A glutamate set among tyrosines distinguishes this binding site on a GyrI-like domain-containing protein from Micrococcales. Nothing here has been measured: the structures and all effects on binding are computed predictions.

The target's sequence: MDEIRLMEVVEQPVAAVRARVPVEDLSRCIEQSLRTVLASVSARGARTAGPPFARYRAVAADAVDVEIGFPVDPVVEDSGEVISSTLPAARVVEAIHRGPYDHLAGAYAEIERWMFDHHLTPSEEMWEVYEAGPESDPDPNTWRTRIVWPTVALMLTERNPS

The starting design, an 81-residue minibinder: DRFARFFGSLRTVVILILIRFYSTVFFRYARSNDDDEARAEMRRLFRKYLRLIEDNDDDDEALALLREFIEEMEEVVDEAR

This is the structural model for those sequences.
Amino acid sequence: MDEIRLMEVVEQPVAAVRARVPVEDLSRCIEQSLRTVLASVSARGARTAGPPFARYRAVAADAVDVEIGFPVDPVVEDSGEVISSTLPAARVVEAIHRGPYDHLAGAYAEIERWMFDHHLTPSEEMWEVYEAGPESDPDPNTWRTRIVWPTVALMLTERNPS
Amino acid sequence: DRFARFFGSLRTVVILILIRFYSTVFFRYARSNDDDEARAEMRRLFRKYLRLIEDNDDDDEALALLREFIEEMEEVVDEAR
């Protein structure tokens, strides 16, 4: 896993689908939502402005509340189940995981320890950006997943020393 | 199909959800509470269930383990109140 960083991200307009689904349906939900968003963006003459993301808004015993889609340029209006939304401007902990998805648990364990050691509290929401995946190359060793985790910290006075 | 089998397996999804739930509950609890024993128990539960799920090839068992973990985490939070 690449080095964990604390950094500032800017607001990112997105086109997305929101869903609340059982855990066993999450993979299918992500797949279908990405297809739906892509078709909608194309039909409206807009373009994706980056790789797909999944934003985890809440997790409960029986369901996952998720927002799934693509950055867009220009901003699109709501249409059917596709909404205009944003990934927020925030101070985030960011890490890049390289390789198969079934090794993500170790990456998240490292991030949790890093945040604890740096006195950072993550937001309840966070997102993953799938910069390279099965759609780009069947070899899982080429895949990259960017983990973006906003912190709940005092703003400028709580910045990690550089 | 560009997006078919996005995560490859249900076990992988279960592990990702385990991590999300743990992080949400642990950090929400740690933000508002000073109980070191509860935090240590939450970490112990997380490591236990992560290992059990990683070592498990059965999808129904992986889902059952996730539900058990969630119930035990909720019990730790309830007892600490």

That glutamate, target Glu128, forms a salt bridge with binder Arg20, which lies against target Tyr56, Tyr108 and Met126. Arg20 belongs to the binder's first helix, the main source of contacts, joined by the N-terminal loop and third helix. Every mutation is in the binder, and each mutant is compared with the baseline, the best design so far.

Is predicted binding up, down or flat after Phe6Val? Down. In the N-terminal loop, Phe6 rests against target Glu31, Leu34 and Tyr130, whereas valine only grazes Glu31, Tyr101 and Pro134. It is probably too short to fill the space. The starting design remains the baseline.

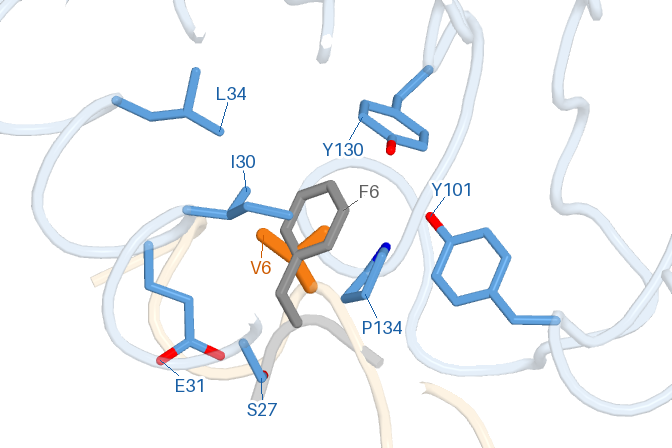
Phe6Val, with the old side chain gray, the new one orange, and target residues including Glu31, Leu34 and Tyr130 blue. Dashes in these pictures mark polar contacts in a single prediction; the text follows the consensus of the predictions, so the two can differ.

Could you tell me whether Phe7Val/Arg31Ser improves affinity? No, predicted affinity drops. Both are loop positions. Valine keeps Phe7's contacts with target Ser27 and Ile30 but loses Tyr101 and Tyr130, while residue 31 trades target Val152 for Met155. Either mutation could be responsible, and neither is kept.

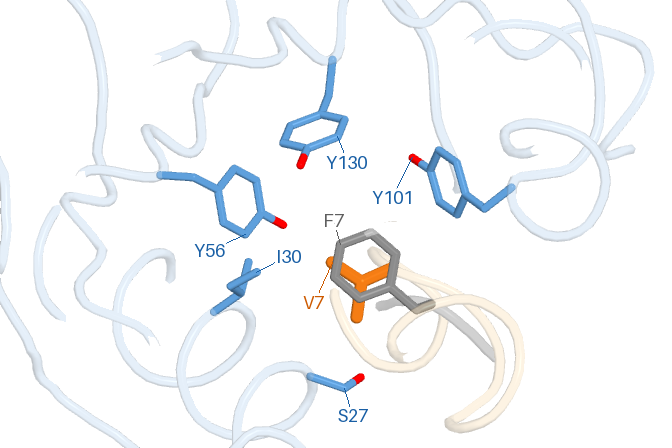
Phe7Val with target Ser27, Ile30, Tyr56, Tyr101 and Tyr130.

Is it true that Phe6Trp would leave binding unaffected? No, binding is predicted to rise. Tryptophan keeps target Tyr130 and exchanges Glu31 and Leu34 for Tyr101, Ala132, Gly133 and Pro134. Its broader ring seems to span the tyrosines and the neighbouring target loop. Binder Thr12 also gains a hydrogen bond to target Asp102. This mutant becomes the baseline.

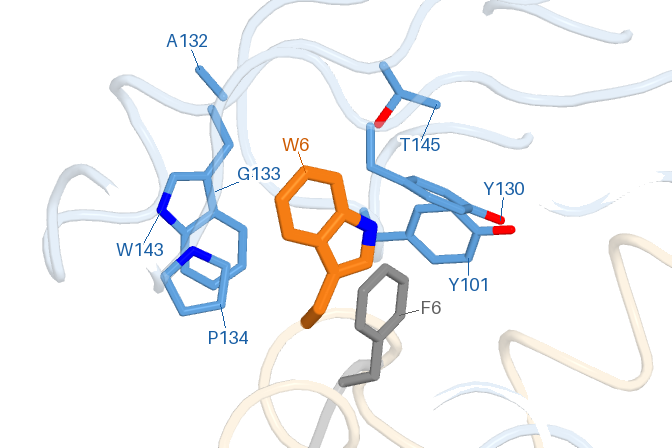
Phe6Trp with target Tyr101, Tyr130, Ala132, Gly133 and Pro134.

Is Ile70Glu expected to increase affinity? No, little change is expected. On the third helix, isoleucine touches target Ala61; glutamate adds Ala60 and a hydrogen bond to the Ala61 backbone. The cost of drawing a charged group out of water may cancel that gain. Ile70 stays.

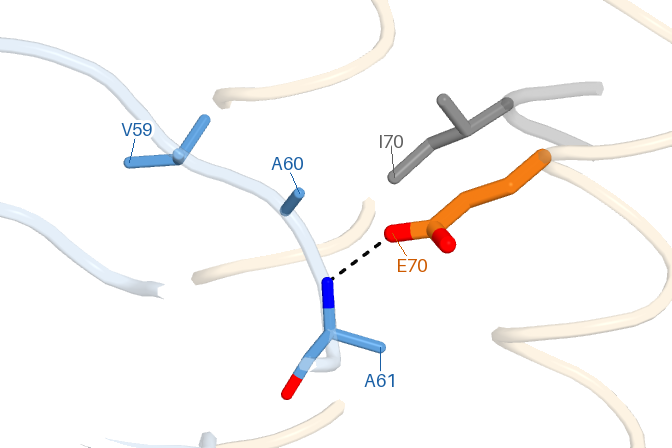
Ile70Glu beside target Val59, Ala60 and Ala61.

Would the binder bind better or worse after Ile17Leu/Phe27Asn? Neither, the prediction is similar. On the first helix, Leu17 adds target Tyr56 and Val64 to the existing Val23 and Val59 contacts. Asn27 keeps target Pro122 but gives up Glu112, Met115, Phe116 and Thr121. A gain may offset a loss, or both may matter little. The pair is set aside.

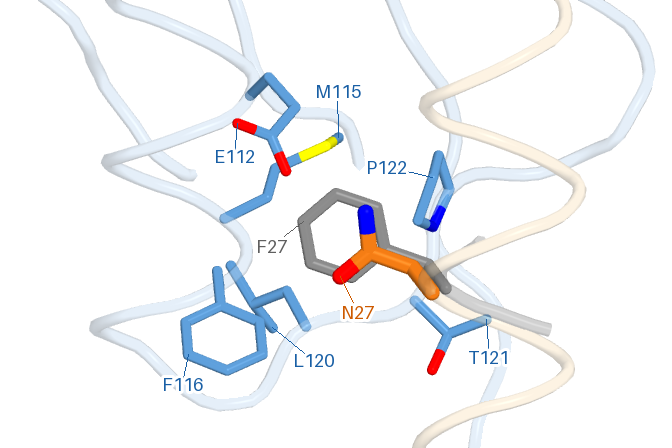
Phe27Asn with target Glu112, Met115, Phe116, Thr121 and Pro122.

Up, down or flat: where does modelled binding go after Arg31Tyr? Far down. The loop arginine lies against target His119 and Leu154 and hydrogen bonds to the His119 backbone, while tyrosine finds no lasting partner. Distant contacts change too, with binder Trp6 losing target Ala132 and Gly133, so the damage may not be purely local. Arg31 is retained.

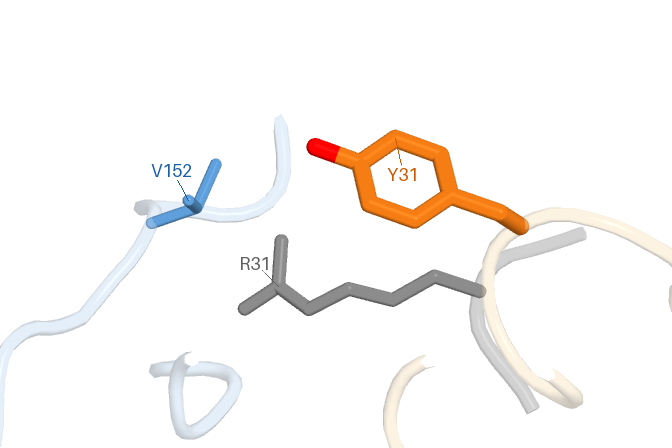
Arg31Tyr near target Val152, with the old binder laid onto the new pose.

Does Phe7Val on its own improve affinity? No, computed affinity drops sharply. Of the target residues around Phe7, namely Ser27, Ile30, Tyr101 and Tyr130, valine reaches only Ile30. With no second mutation involved, this suggests that a small hydrophobic side chain cannot replace the ring against the tyrosines. The baseline stands.

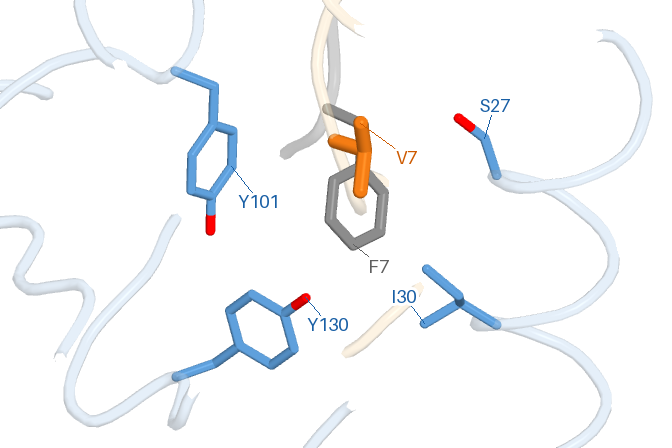
Phe7Val among target Ser27, Ile30, Tyr101 and Tyr130.

Is it true that Leu66Asn would make no difference to binding? No, binding is predicted to fall. Leu66, on the third helix, meets target Val23, whereas asparagine makes no consistent contact. A polar amide is presumably a poor partner for valine's methyl groups, and the leucine stays.

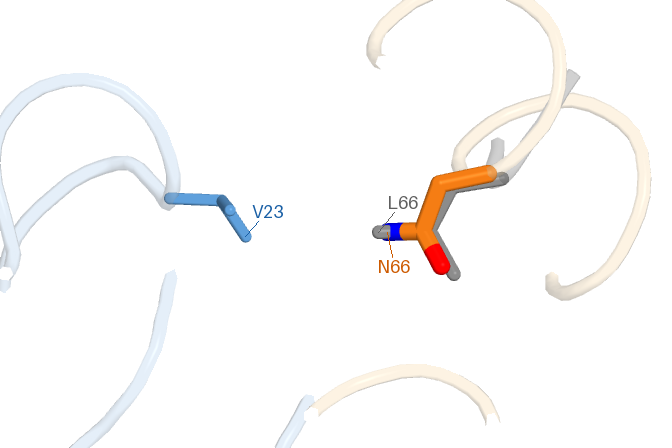
Leu66Asn beside target Val23.

Is Phe7His expected to raise affinity? No, a large decrease is expected. Histidine keeps only target Ser27, losing Ile30 and both tyrosines. The binder shifts, and its Trp6 loses target Ala132, Gly133 and Pro134. An aromatic ring apparently does not suffice here when it is smaller and more polar. Phe7 remains.

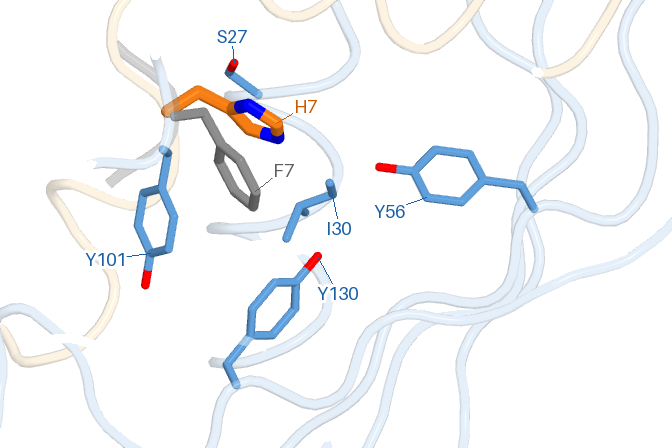
Phe7His with target Ser27, Ile30, Tyr56, Tyr101 and Tyr130.

Would binding be better or worse after Trp6Pro? Far worse, by prediction. The mutant cannot be placed reliably on the target, so its contacts are unknown. Proline removes the ring that covers target Tyr101, Tyr130 and Ala132 through Pro134, and it restricts the loop's backbone; either could contribute. Trp6 is kept.

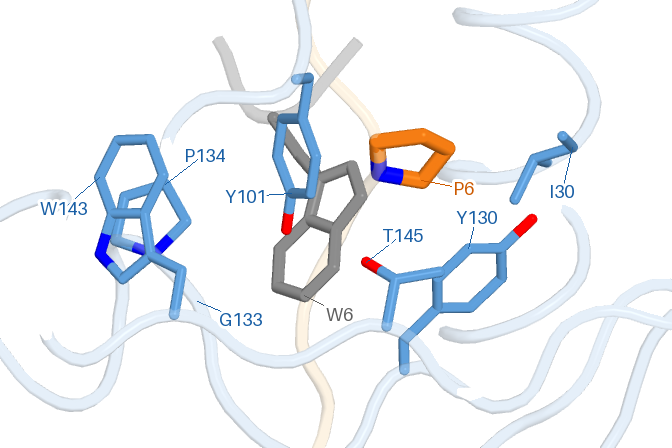
Trp6Pro with target residues including Tyr101, Tyr130, Gly133 and Pro134.

Does predicted binding go up, go down or stay flat with Asp1Tyr/Leu10Arg? It goes far down. Residue 1 only brushes the target in either form. On the first helix, Leu10 touches target Val23 and Glu24, but arginine keeps only Glu24, and the binder shifts position. Lost hydrophobic contact is a plausible cause, though the two mutations cannot be separated. Both are dropped.

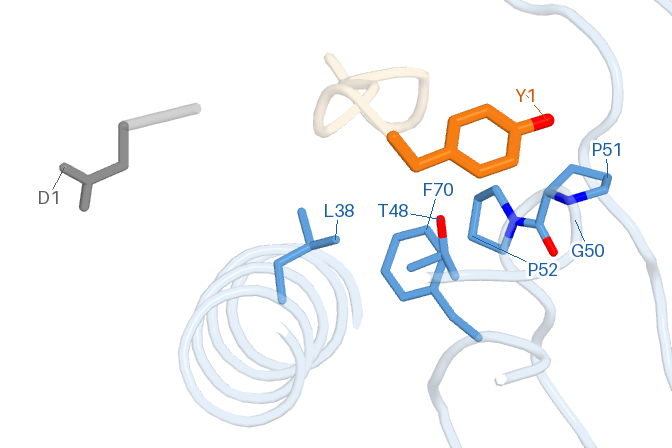
Asp1Tyr near target Leu38, Pro52 and Phe70, with the old binder laid onto the new pose.

Can you say whether Ile19Tyr improves affinity? Yes, predicted affinity improves. This first-helix position faces a target helix, where isoleucine touches Ala105 and Tyr108 and tyrosine touches Tyr108 and Ala109. The small alanines may leave room for a broad ring to lie against that helix. Tyr19 joins Trp6 in the baseline.

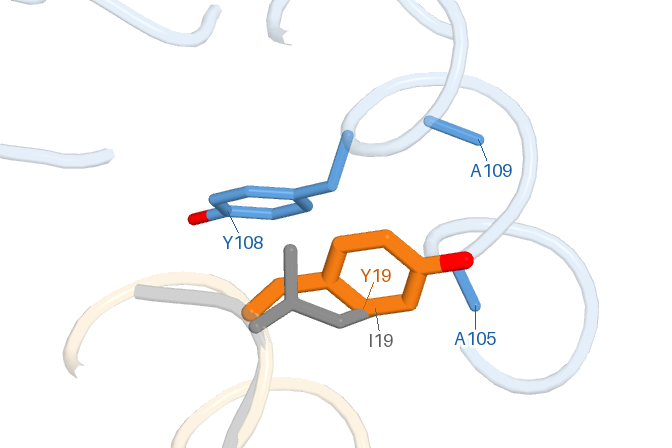
Ile19Tyr against target Ala105, Tyr108 and Ala109.

Is it true that Phe21Leu would leave binding as it is? No, modelled binding drops. Both side chains reach target Val59 from the first helix, and the only contact lost lies elsewhere, between binder Arg31 and target Val152. The contacts do not readily explain the result. Phe21 stays.

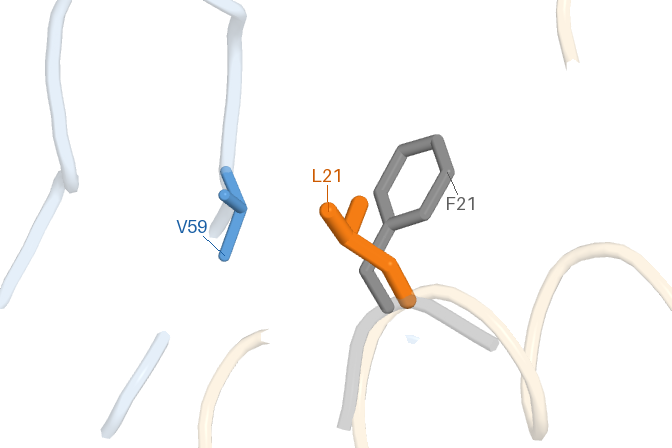
Phe21Leu beside target Val59.

Is an increase in affinity expected from Leu10Pro/Leu66Ile? No, a decrease is expected. Both leucines touch target Val23, and Leu10 also meets target Glu24; neither replacement holds a stable contact. This patch seems to need suitable reach and shape as well as nonpolar chemistry, although each mutation's share is unknown. The baseline is unchanged.

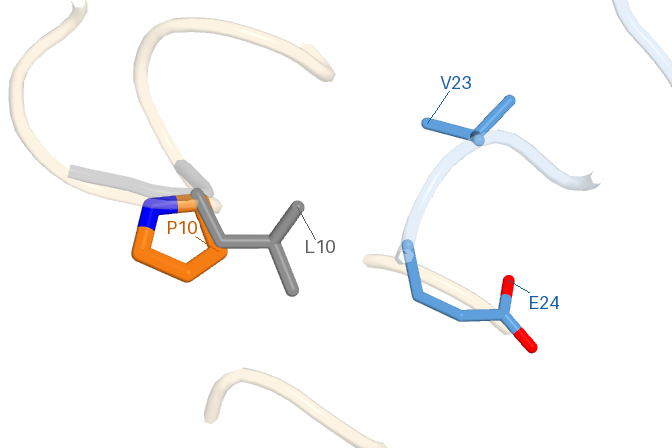
Leu10Pro with target Val23 and Glu24.

Would the binder bind better or worse after Ser23Ile/Ala30Arg? Better, according to the prediction. On the first helix, Ser23 touches only target Trp149, while isoleucine also reaches Tyr108 and Glu112, plausibly filling a gap between the aromatic rings. Loop residue 30 has no persistent target contact before or after. That points toward Ile23 without isolating it, and both mutations enter the baseline.

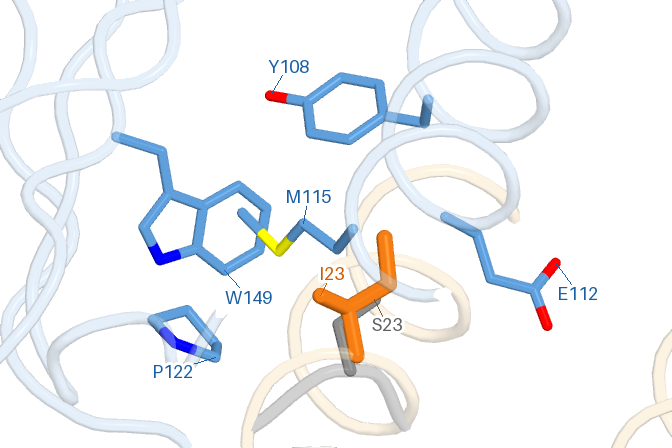
Ser23Ile with target Tyr108, Glu112, Met115, Pro122 and Trp149.

Up, down or flat: what is computed binding after Val13Gln? Flat. This first-helix residue exchanges nonpolar contact with target Leu26 for a hydrogen bond to target Ser27, which in turn loses contact with binder Phe7. The trade appears roughly even, and Val13 is retained.

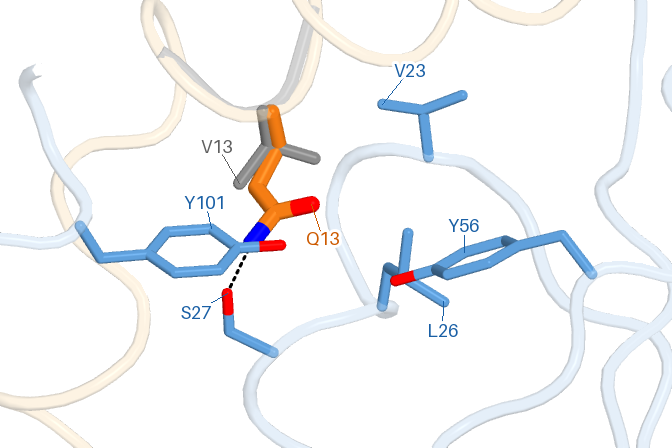
Val13Gln with target Val23, Leu26, Ser27, Tyr56 and Tyr101.

Would you tell me whether Arg5Ser improves affinity? No, predicted affinity is steady. In the N-terminal loop, arginine only skims target Trp143, and serine makes similarly faint contact with Glu31, Pro134 and Trp143. Neither seems to contribute much, and the mutation is not carried forward.

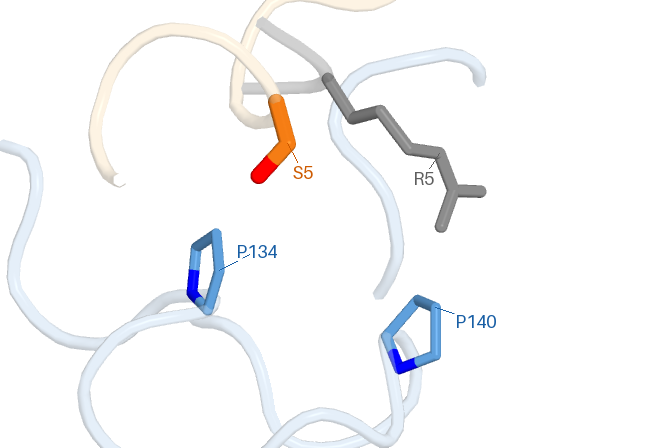
Arg5Ser near target Pro134 and Pro140.

Which design comes out best overall? The one carrying Phe6Trp/Ile19Tyr/Ser23Ile/Ala30Arg, which is predicted to bind far better than the start and has a confidently modelled interface.

Its sequence: DRFARWFGSLRTVVILILYRFYITVFFRYRRSNDDDEARAEMRRLFRKYLRLIEDNDDDDEALALLREFIEEMEEVVDEAR

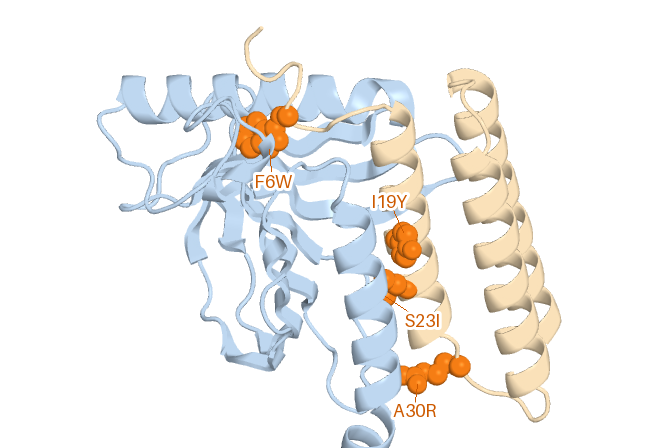
The whole final complex, with the target pale blue, the binder pale orange and the side chains that differ from the start as orange spheres.

What does this target want from a binder? The predictions favor large aromatic side chains in the N-terminal loop: tryptophan at position 6, against target Tyr130 and Pro134, and phenylalanine at 7, against target Ile30, Tyr101 and Tyr130. On the first helix they favor tyrosine at 19, phenylalanine at 21 and, tested only alongside Arg30, isoleucine at 23 beside target Tyr108 and Trp149. Binder Arg20 pairs with target Glu128 and hydrogen bonds to Tyr101 and Tyr108, so it looks central, though no mutant tests it. Leucines at 10 and 66 cover target Val23, with the clearer evidence for 66.

The predictions argue against small or polar replacements at 7, valine or proline at 6, and asparagine at 66. They also disfavor tyrosine at 31, even though Arg31 has no firm contact in the final complex. New hydrogen bonds from positions 13 and 70 bring no predicted gain, whereas each improving mutant sets a larger side chain against the target's aromatic residues.